# Stepwise changes to an antibody Fv designed against a Prauserella muralis protein

The target was the HTH araC/xylS-type domain-containing protein from Prauserella muralis.

Target sequence: MSAMIGKDCGQPAVVLRAVRLMERDPRLGTEKLNALLREAGVGRAVFDDEFALYVGMAPYEYLRVLRLSQVHAELAAARPERTRPEAVARRWGFRYGTAFVRWYSQQFAELPAQTLRG

Starting Fv, numbered sequentially along each chain: VH: EVQLVESGGGLVKPGGSLRLSCAASGFTFSDYLMNWVRQAPGKGLEWVGRIINLPPSSPTDYAAPVKGRFTISRDDSKNTLYLQMNSLKSEDTAVYYCTTYDSSGETPTFFEYWGQGTLVTVSS VL: QSVLTQPPSVSGAPGQRVTISCTGSSSDVVGDSAVYWYQQLPGTAPKLIIYGNSNRPSGVPDRFSASKSGPSASLAITGLQAEDEADYYCQSLDRSVSYRPVFGTGTKVTVL

In silico complex, binder last:
């Protein structure tokens, strides 16, 4: 049974709902997350603890991982001569700079340009 | 029944490298976040790092003293967790445990299942 | 870096009650974060004895109990027995560093 992603593995219902919402919308804003928590009657501090226990990272970090995955998927499918990695990163809410490149390379073990070229 | 068995410990000189393994059974390994925890002789428990199952990336997170020197990986086809330790220092001398949680109950646990540990000694 | 502070040692006679405190150095640990407790007998791996502030795993005697109030958590052992002589660690999540696990400094329980 999965303890992390999209499965009912004994996770608190609010964490499972949040993960599903984030996976459908990797650019999910704080407003929509807080609305989910209000509806569930769950405080933000409790939610953050339970999320970290089951997902292994904070909610904002998970959203970043999901958006990085979208950038990777776009670059992998793109034509190198028609695609700028900077523009793809911006579509997913990133400023193209040293932090983005570090996060990307930590997650995929390659640079954005390497994904595009391959 | 959940079982975790660490191996690969031994004596190594400062600056050396060592790779630890954790063989897992009794649960669906690929579904679980896994941790490494260490304990220097006569000292307390110290969290080393974790690896999350989120293909294709499988993100990792490390305690500050080991970041940049240690690498956690997993092979879900072999139900095995790994710890690659490079640039070893005397302060890395410890028993190394792999650990995970149980999510089958009403309230989840943390660090419920532990292996027996494997000793790493870094000595000149 | 957040620290979970425990007394280095506590002692009691057989049958008595001992308590072990666990206090976070900031509101980023223990405050709203759940606390877990581990017993480590000499020469063995740690064993989970309390999870989610106050719950006991199957097989842990009810003379072990725990509670949390604000930045502090407490483990109580009543009816102290010789086999309770061990090291005890609390553990929580450190919100300031991505909810990383952090262990307390450890407490040696001695049965007189």
């Amino acid at each position: 049974m999965s303890a992390m992603i999209g499965k009912d593995c004994g996770q608190p219902a609010v964490v499972l709902r949040a993960v599903r919402l984030m996976e459908r919308d990797p650019r999910l804003g704080t407003e929509k997350l807080n609305a989910l928590l209000r509806e569930a009657g769950v405080g933000r501090a409790v939610f953050d603890d339970e999320f970290a226990l089951y997902v292994g990272m904070a909610p904002y970090e998970y959203l970043r991982v999901l958006r990085l995955s979208q950038v990777h998927a776009e670059l992998a499918a793109a034509r190198p001569e028609r695609t700028r990695p900077e523009a793809v990163a911006r579509r997913w809410g990133f400023r193209y700079g040293t932090a983005f490149v570090r996060w990307y390379s930590q997650q995929f073990a390659e640079l954005p340009a390497q994904t595009l070229r391959g | 029944e959940v079982q975790l068995v660490e191996s690969g410990g031994g004596l190594v000189k400062p600056g050396g490298s060592l790779r630890l393994s954790c063989a897992a059974s009794g649960f669906t390994f690929s579904d679980y976040l896994m941790n490494w925890v260490r304990q220097a002789p006569g000292k307390g428990l110290e969290w080393v790092g974790r690896i999350i199952n989120l293909p294709p990336s499988s993100p990792t997170d490390y305690a500050a003293p080991v970041k940049g020197r240690f690498t956690i990986s997993r092979d879900d086809s072999k139900n095995t967790l790994y710890l690659q330790m490079n640039s070893l220092k005397s302060e890395d001398t410890a028993v190394y445990y792999c650990t995970t949680y149980d999510s089958s109950g009403e309230t989840p646990t943390f660090f419920e299942y532990w292996g027996q540990g494997t000793l790493v000694t870094v000595s000149s | 870096q957040s620290v979970l502070t425990q007394p280095p040692s506590v002692s009691g006679a057989p049958g008595q009650r001992v308590t072990i405190s666990c206090t976070g150095s900031s509101s980023d640990v223990v405050g709203d974060s759940a606390v877990y407790w581990y017993q480590q007998l000499p020469g063995t791996a740690p064993k989970l004895i309390i999870y989610g502030n106050s719950n006991r795993p199957s097989g842990v005697p009810d003379r072990f109990s725990a509670s949390k109030s604000g930045p502090s958590a407490s483990l109580a052992i009543t009816g102290l027995q010789a086999e309770d002589e061990a090291d005890y660690y609390c553990q929580s999540l450190d919100r300031s560093v991505s909810y990383r696990p952090v262990f307390g400094t450890g407490t040696k329980v001695t049965v007189l």

All structures and binding effects described here were predicted by computation, not measured in experiments.

## 1. VH p.Gly105Glu / VL p.Pro101Ile

Binding after VH p.Gly105Glu / VL p.Pro101Ile was predicted to be stronger than for the starting design, and the variant became the parent. Neither original residue had held a stable target contact. VH Glu105 likewise made none, and VL Ile101 only grazed target Leu53. The binding pose shifted, but these contacts did not explain the gain.

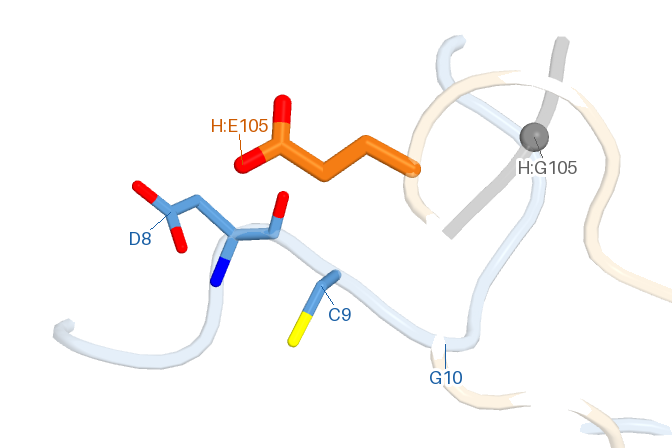
VH p.Gly105Glu near target Asp8, Cys9 and Gly10 (blue), with the old residue (gray) superposed on the pose of the new (orange). Throughout, dashed lines are the polar contacts of just the one model drawn; the text follows the consensus of the predictions, so the two can differ.

## 2. VH p.Pro108Asn / VL p.Asn55Ser

With VH p.Pro108Asn / VL p.Asn55Ser in place, modelled binding was stronger than for the parent, and both changes were kept. In CDR-H3, proline had packed against target Gly10, Gln11 and Pro12, its backbone hydrogen-bonding to target Tyr54. Asparagine instead hydrogen-bonded to target Gln11 and the Ala13 backbone. VL Ser55, at a previously unengaged position, bonded to the target Gly10 backbone.

Elsewhere, VH Ser103 came against target Leu16, while VH Glu105 gained packing with target Ala13 and a salt bridge to target Arg20. Better polar pairing probably contributed, although neither change was tested alone.

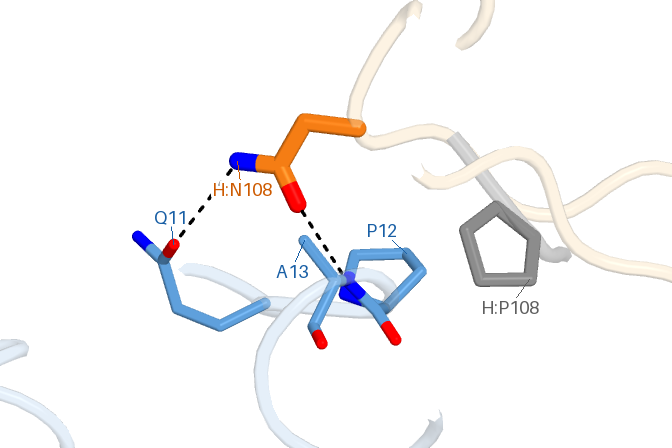
VH p.Pro108Asn beside target Gln11, Pro12 and Ala13, with the old binder superposed on the new pose.

## 3. VH p.Pro56Arg / VH p.Asn108Ile

Swapping in VH p.Pro56Arg / VH p.Asn108Ile gave a far weaker predicted binder, and the parent was retained. The variant could not be placed reliably on the target. Isoleucine lacks the amide with which VH Asn108 had bonded to target Gln11 and Ala13, while arginine put a long, charged side chain where proline had rested against target Gln107 and Phe108. Either could have caused the loss.

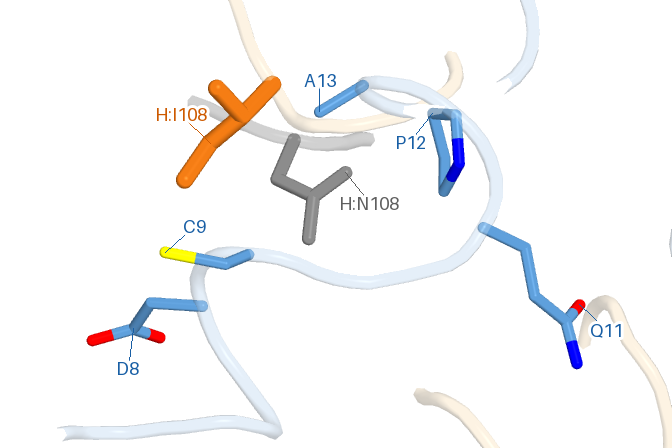
VH p.Asn108Ile with target Asp8, Cys9, Gln11, Pro12 and Ala13.

## 4. VH p.Ser103Asn / VL p.Tyr36Ser

When VH p.Ser103Asn / VL p.Tyr36Ser was made, predicted recognition of the target deteriorated sharply, and the pair was discarded. In the parent, VH Ser103 contacted target Leu16 and VL Tyr36 lay against target Leu53. Removing an aromatic ring from one leucine or setting a polar amide beside the other may have been costly, but no dependable pose emerged to distinguish them.

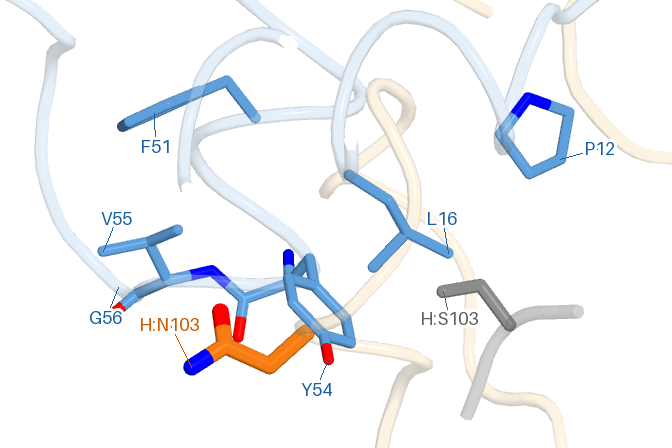
VH p.Ser103Asn, overlaid on the parent pose, near target Pro12, Leu16 and Tyr54.

## 5. VH p.Ser103Trp / VL p.Tyr99Val

Computed binding after VH p.Ser103Trp / VL p.Tyr99Val was weaker, so the parent stood. Tryptophan reached beyond target Leu16 to Pro12, Ala13 and Tyr54. VL Val99 kept target Ala52 but exchanged Asp49 and Ala58 for Met57. Meanwhile, VH Glu105 lost its packing with target Ala13, and VL Arg95 lost both its packing and its hydrogen bond with target Ala45. These losses may have outweighed the added aromatic contact.

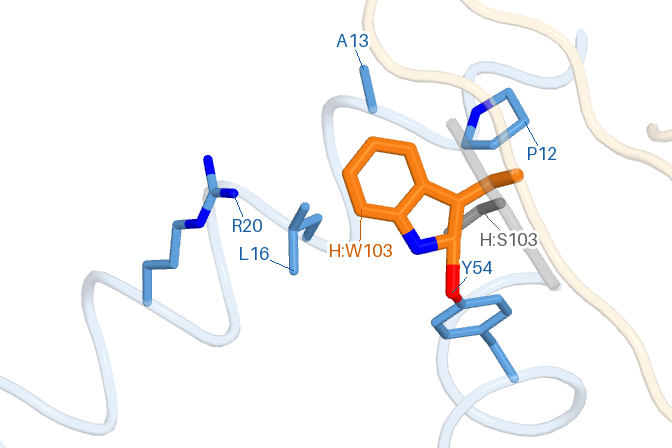
VH p.Ser103Trp with target Pro12, Ala13, Leu16, Arg20 and Tyr54.

## 6. VL p.Ser54Thr

With VL p.Ser54Thr in place, predicted binding was about the same as for the parent, and the change was not adopted. The CDR-L2 serine had hydrogen-bonded to the target Asp8 backbone, whereas threonine only brushed target Asp8 and Cys9. That bond therefore appeared to contribute little.

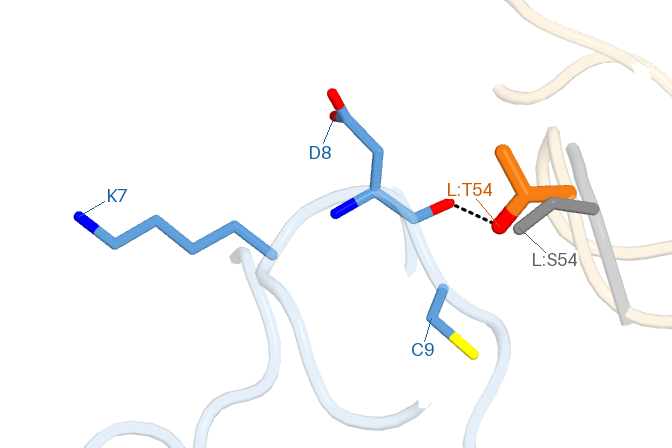
VL p.Ser54Thr beside target Lys7, Asp8 and Cys9.

## 7. VH p.Thr109Val / VL p.Leu93Lys

Introducing VH p.Thr109Val / VL p.Leu93Lys left the Fv a much weaker predicted binder, with no reliable pose, and neither change was kept. VH Thr109 had only skimmed target Pro12, whereas VL Leu93 had packed against target Asp49 and Leu53. Although lysine can pair with aspartate, a charge beside target Leu53 was a plausible cause of the loss.

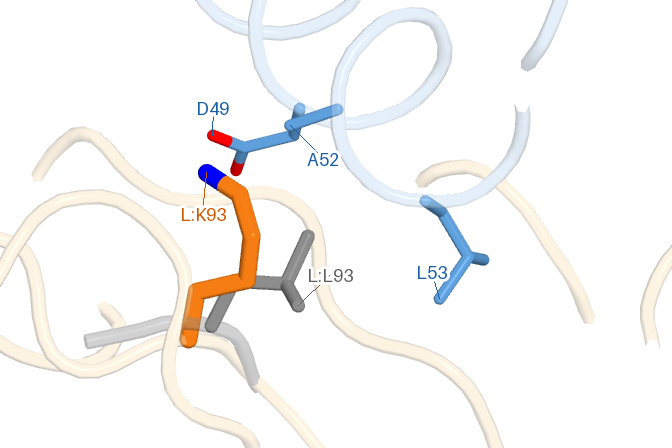
VL p.Leu93Lys, overlaid on the parent pose, with target Asp49, Ala52 and Leu53.

## 8. VH p.Tyr101Arg / VL p.Arg95Tyr

Once VH p.Tyr101Arg / VL p.Arg95Tyr was made, modelled recognition deteriorated greatly, and the parent was retained. VH Tyr101 had rested on target Leu53. VL Arg95 had formed a salt bridge with target Asp49, besides packing against target Ala45 and bonding to its backbone. The variant's placement was uncertain, but the changes presumably sacrificed both aromatic packing and a charge pair.

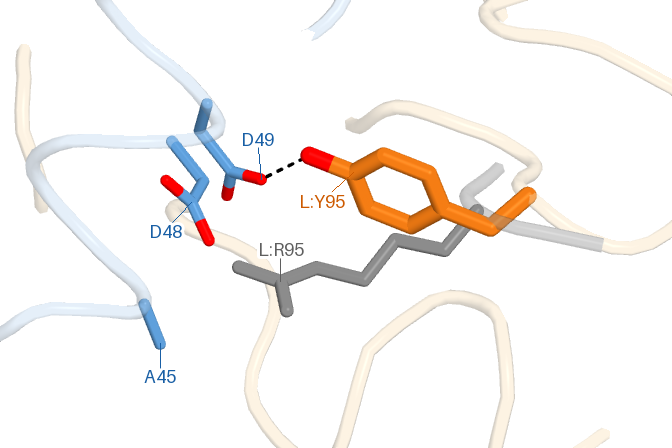
VL p.Arg95Tyr with target Ala45, Asp48 and Asp49.

## 9. VH p.Tyr101Arg / VL p.Tyr36Val

Binding after VH p.Tyr101Arg / VL p.Tyr36Val was predicted to be far weaker, and the variant, which had no well-defined pose, was dropped. Both tyrosines had packed against target Leu53. Together with steps 4 and 8, this suggested that aromatic cover of that leucine mattered, although neither tyrosine was ever replaced alone.

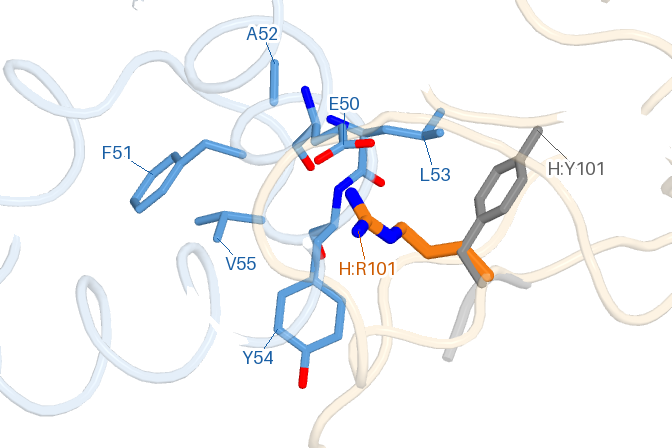
VH p.Tyr101Arg, overlaid on the parent pose, beside target Glu50 through Val55.

## 10. VH p.Pro56Leu / VH p.Glu112Ala

With VH p.Pro56Leu / VH p.Glu112Ala in place, computed binding was stronger than for the parent, and both changes were carried forward. In CDR-H2, leucine kept proline's contact with target Phe108 and traded target Gln107 for His72. VH Ile52 also gained packing against target Met57. VH position 112 had no persistent contact before or after. A better nonpolar fit against the target's rings was plausible, though removing the glutamate's charge could also have helped.

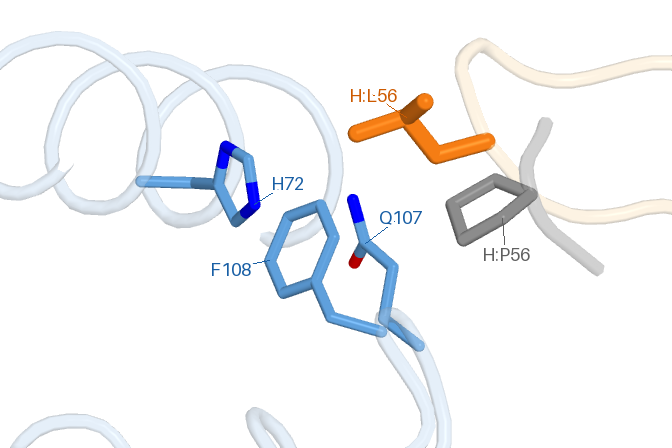
VH p.Pro56Leu with target His72, Gln107 and Phe108.

## 11. VL p.Asp32Ser / VL p.Leu93Pro

Swapping in VL p.Asp32Ser / VL p.Leu93Pro produced a weaker predicted binder, which was set aside. VL position 32 stayed in marginal contact with target Ala45 and Asp49. VL Pro93 retained the leucine's packing against target Asp49 but no longer reached Leu53. That lost contact, or proline's constraint on the CDR-L3 backbone, may have accounted for the decline.

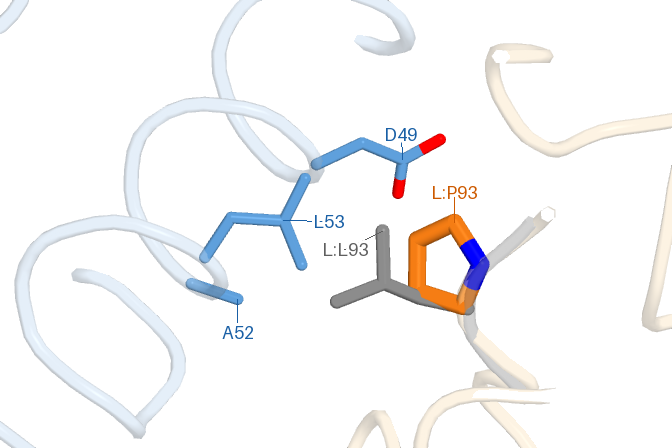
VL p.Leu93Pro with target Asp49, Ala52 and Leu53.

## 12. VH p.Ser103Val

When VH p.Ser103Val was made, predicted recognition improved, and the variant became the parent. Serine had packed only against target Leu16, whereas valine also engaged target Pro12 and Tyr54. VH Tyr32 gained contact with target Tyr54 as well. The gain belonged to this single change, probably because a nonpolar side chain suited the hydrophobic patch better than a hydroxyl did.

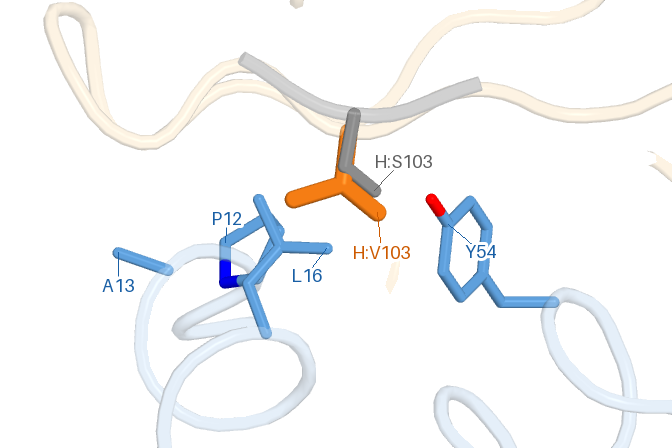
VH p.Ser103Val with target Pro12, Ala13, Leu16 and Tyr54.

## 13. VH p.Val103Phe / VL p.Gln91Ile

Modelled binding after VH p.Val103Phe / VL p.Gln91Ile was about the same, so the parent was kept. Phenylalanine added target Ala13, Val15 and Glu50 to valine's contacts, while VL Ile91 lost glutamine's faint contact with target Leu53. VH Glu105 moved its packing from target Ala13 to Leu16, and VL Tyr36 gained packing and a hydrogen bond with target Glu50. However, VH Asn108 lost its bond to target Gln11 and its packing with Ala13. Gains and losses apparently cancelled.

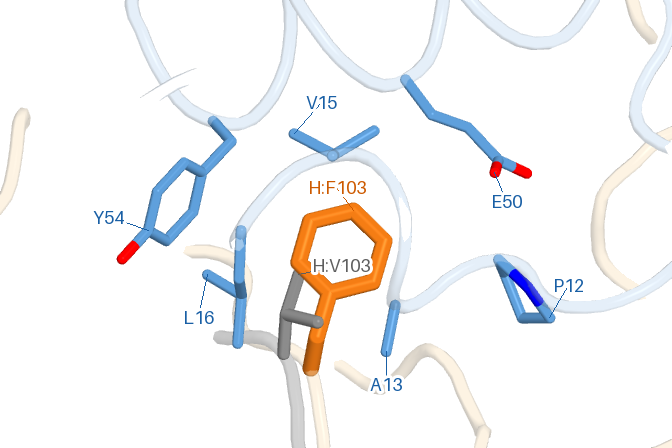
VH p.Val103Phe with target Pro12, Ala13, Val15, Leu16, Glu50 and Tyr54.

## 14. VH p.Tyr32Val / VL p.Leu93Phe

With VH p.Tyr32Val / VL p.Leu93Phe in place, predicted binding was weaker than for the parent, and neither change was adopted. VH Val32 lost the tyrosine's packing against target Tyr54. VL Phe93 preserved contact with target Asp49 and Leu53, and VL Tyr99 gained contact with target Asp49. The missing CDR-H1 ring offered the simplest explanation, although phenylalanine may also have fitted less well than leucine.

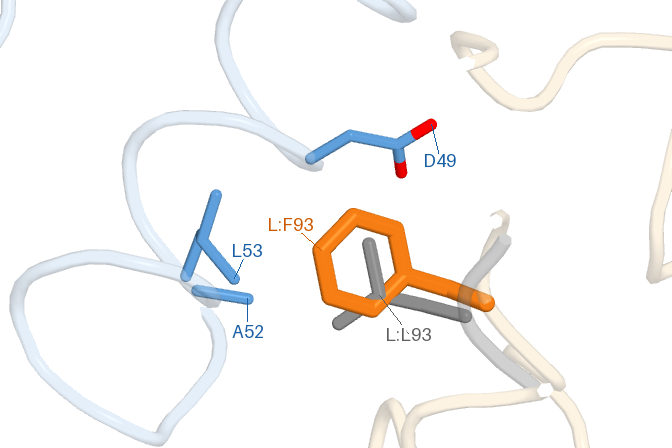
VL p.Leu93Phe with target Asp49, Ala52 and Leu53.

## Final design and target preferences

The best design came from step 12 and was predicted to bind far better than the starting Fv, with a confidently modelled interface. It carried VH p.Pro56Leu / p.Ser103Val / p.Gly105Glu / p.Pro108Asn / p.Glu112Ala and VL p.Asn55Ser / p.Pro101Ile.

Final Fv: VH: EVQLVESGGGLVKPGGSLRLSCAASGFTFSDYLMNWVRQAPGKGLEWVGRIINLPLSSPTDYAAPVKGRFTISRDDSKNTLYLQMNSLKSEDTAVYYCTTYDVSEETNTFFAYWGQGTLVTVSS VL: QSVLTQPPSVSGAPGQRVTISCTGSSSDVVGDSAVYWYQQLPGTAPKLIIYGNSSRPSGVPDRFSASKSGPSASLAITGLQAEDEADYYCQSLDRSVSYRIVFGTGTKVTVL

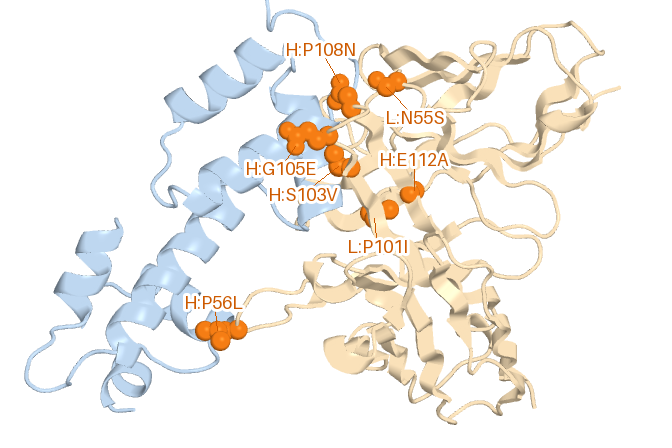
The final complex, with the target pale blue, the Fv pale orange and side chains differing from the start as orange spheres.

The predictions favored aromatic and aliphatic cover of target Leu53, supplied by VH Tyr101 and Phe110 and VL Tyr36, Leu93 and Ile101. They also favored a nonpolar residue at VH 103 against target Pro12, Leu16 and Tyr54, where valine gave the only gain traced to a single change. Paired changes supported tyrosine at VH 32 against target Tyr54 and leucine at VH 56 against target His72 and Phe108.

Around this packing, the preferred models had matched polar partners: VH Asn108 for target Gln11 and the Ala13 backbone, VL Ser55 for the target Gly10 backbone, VH Glu105 for target Arg20, and VL Arg95 for target Asp49. Subject to the ambiguity of paired changes, the predictions argued against shortening or charging the side chains around target Leu53, replacing VH Asn108 or VL Arg95, and adding bulk at the expense of neighboring contacts.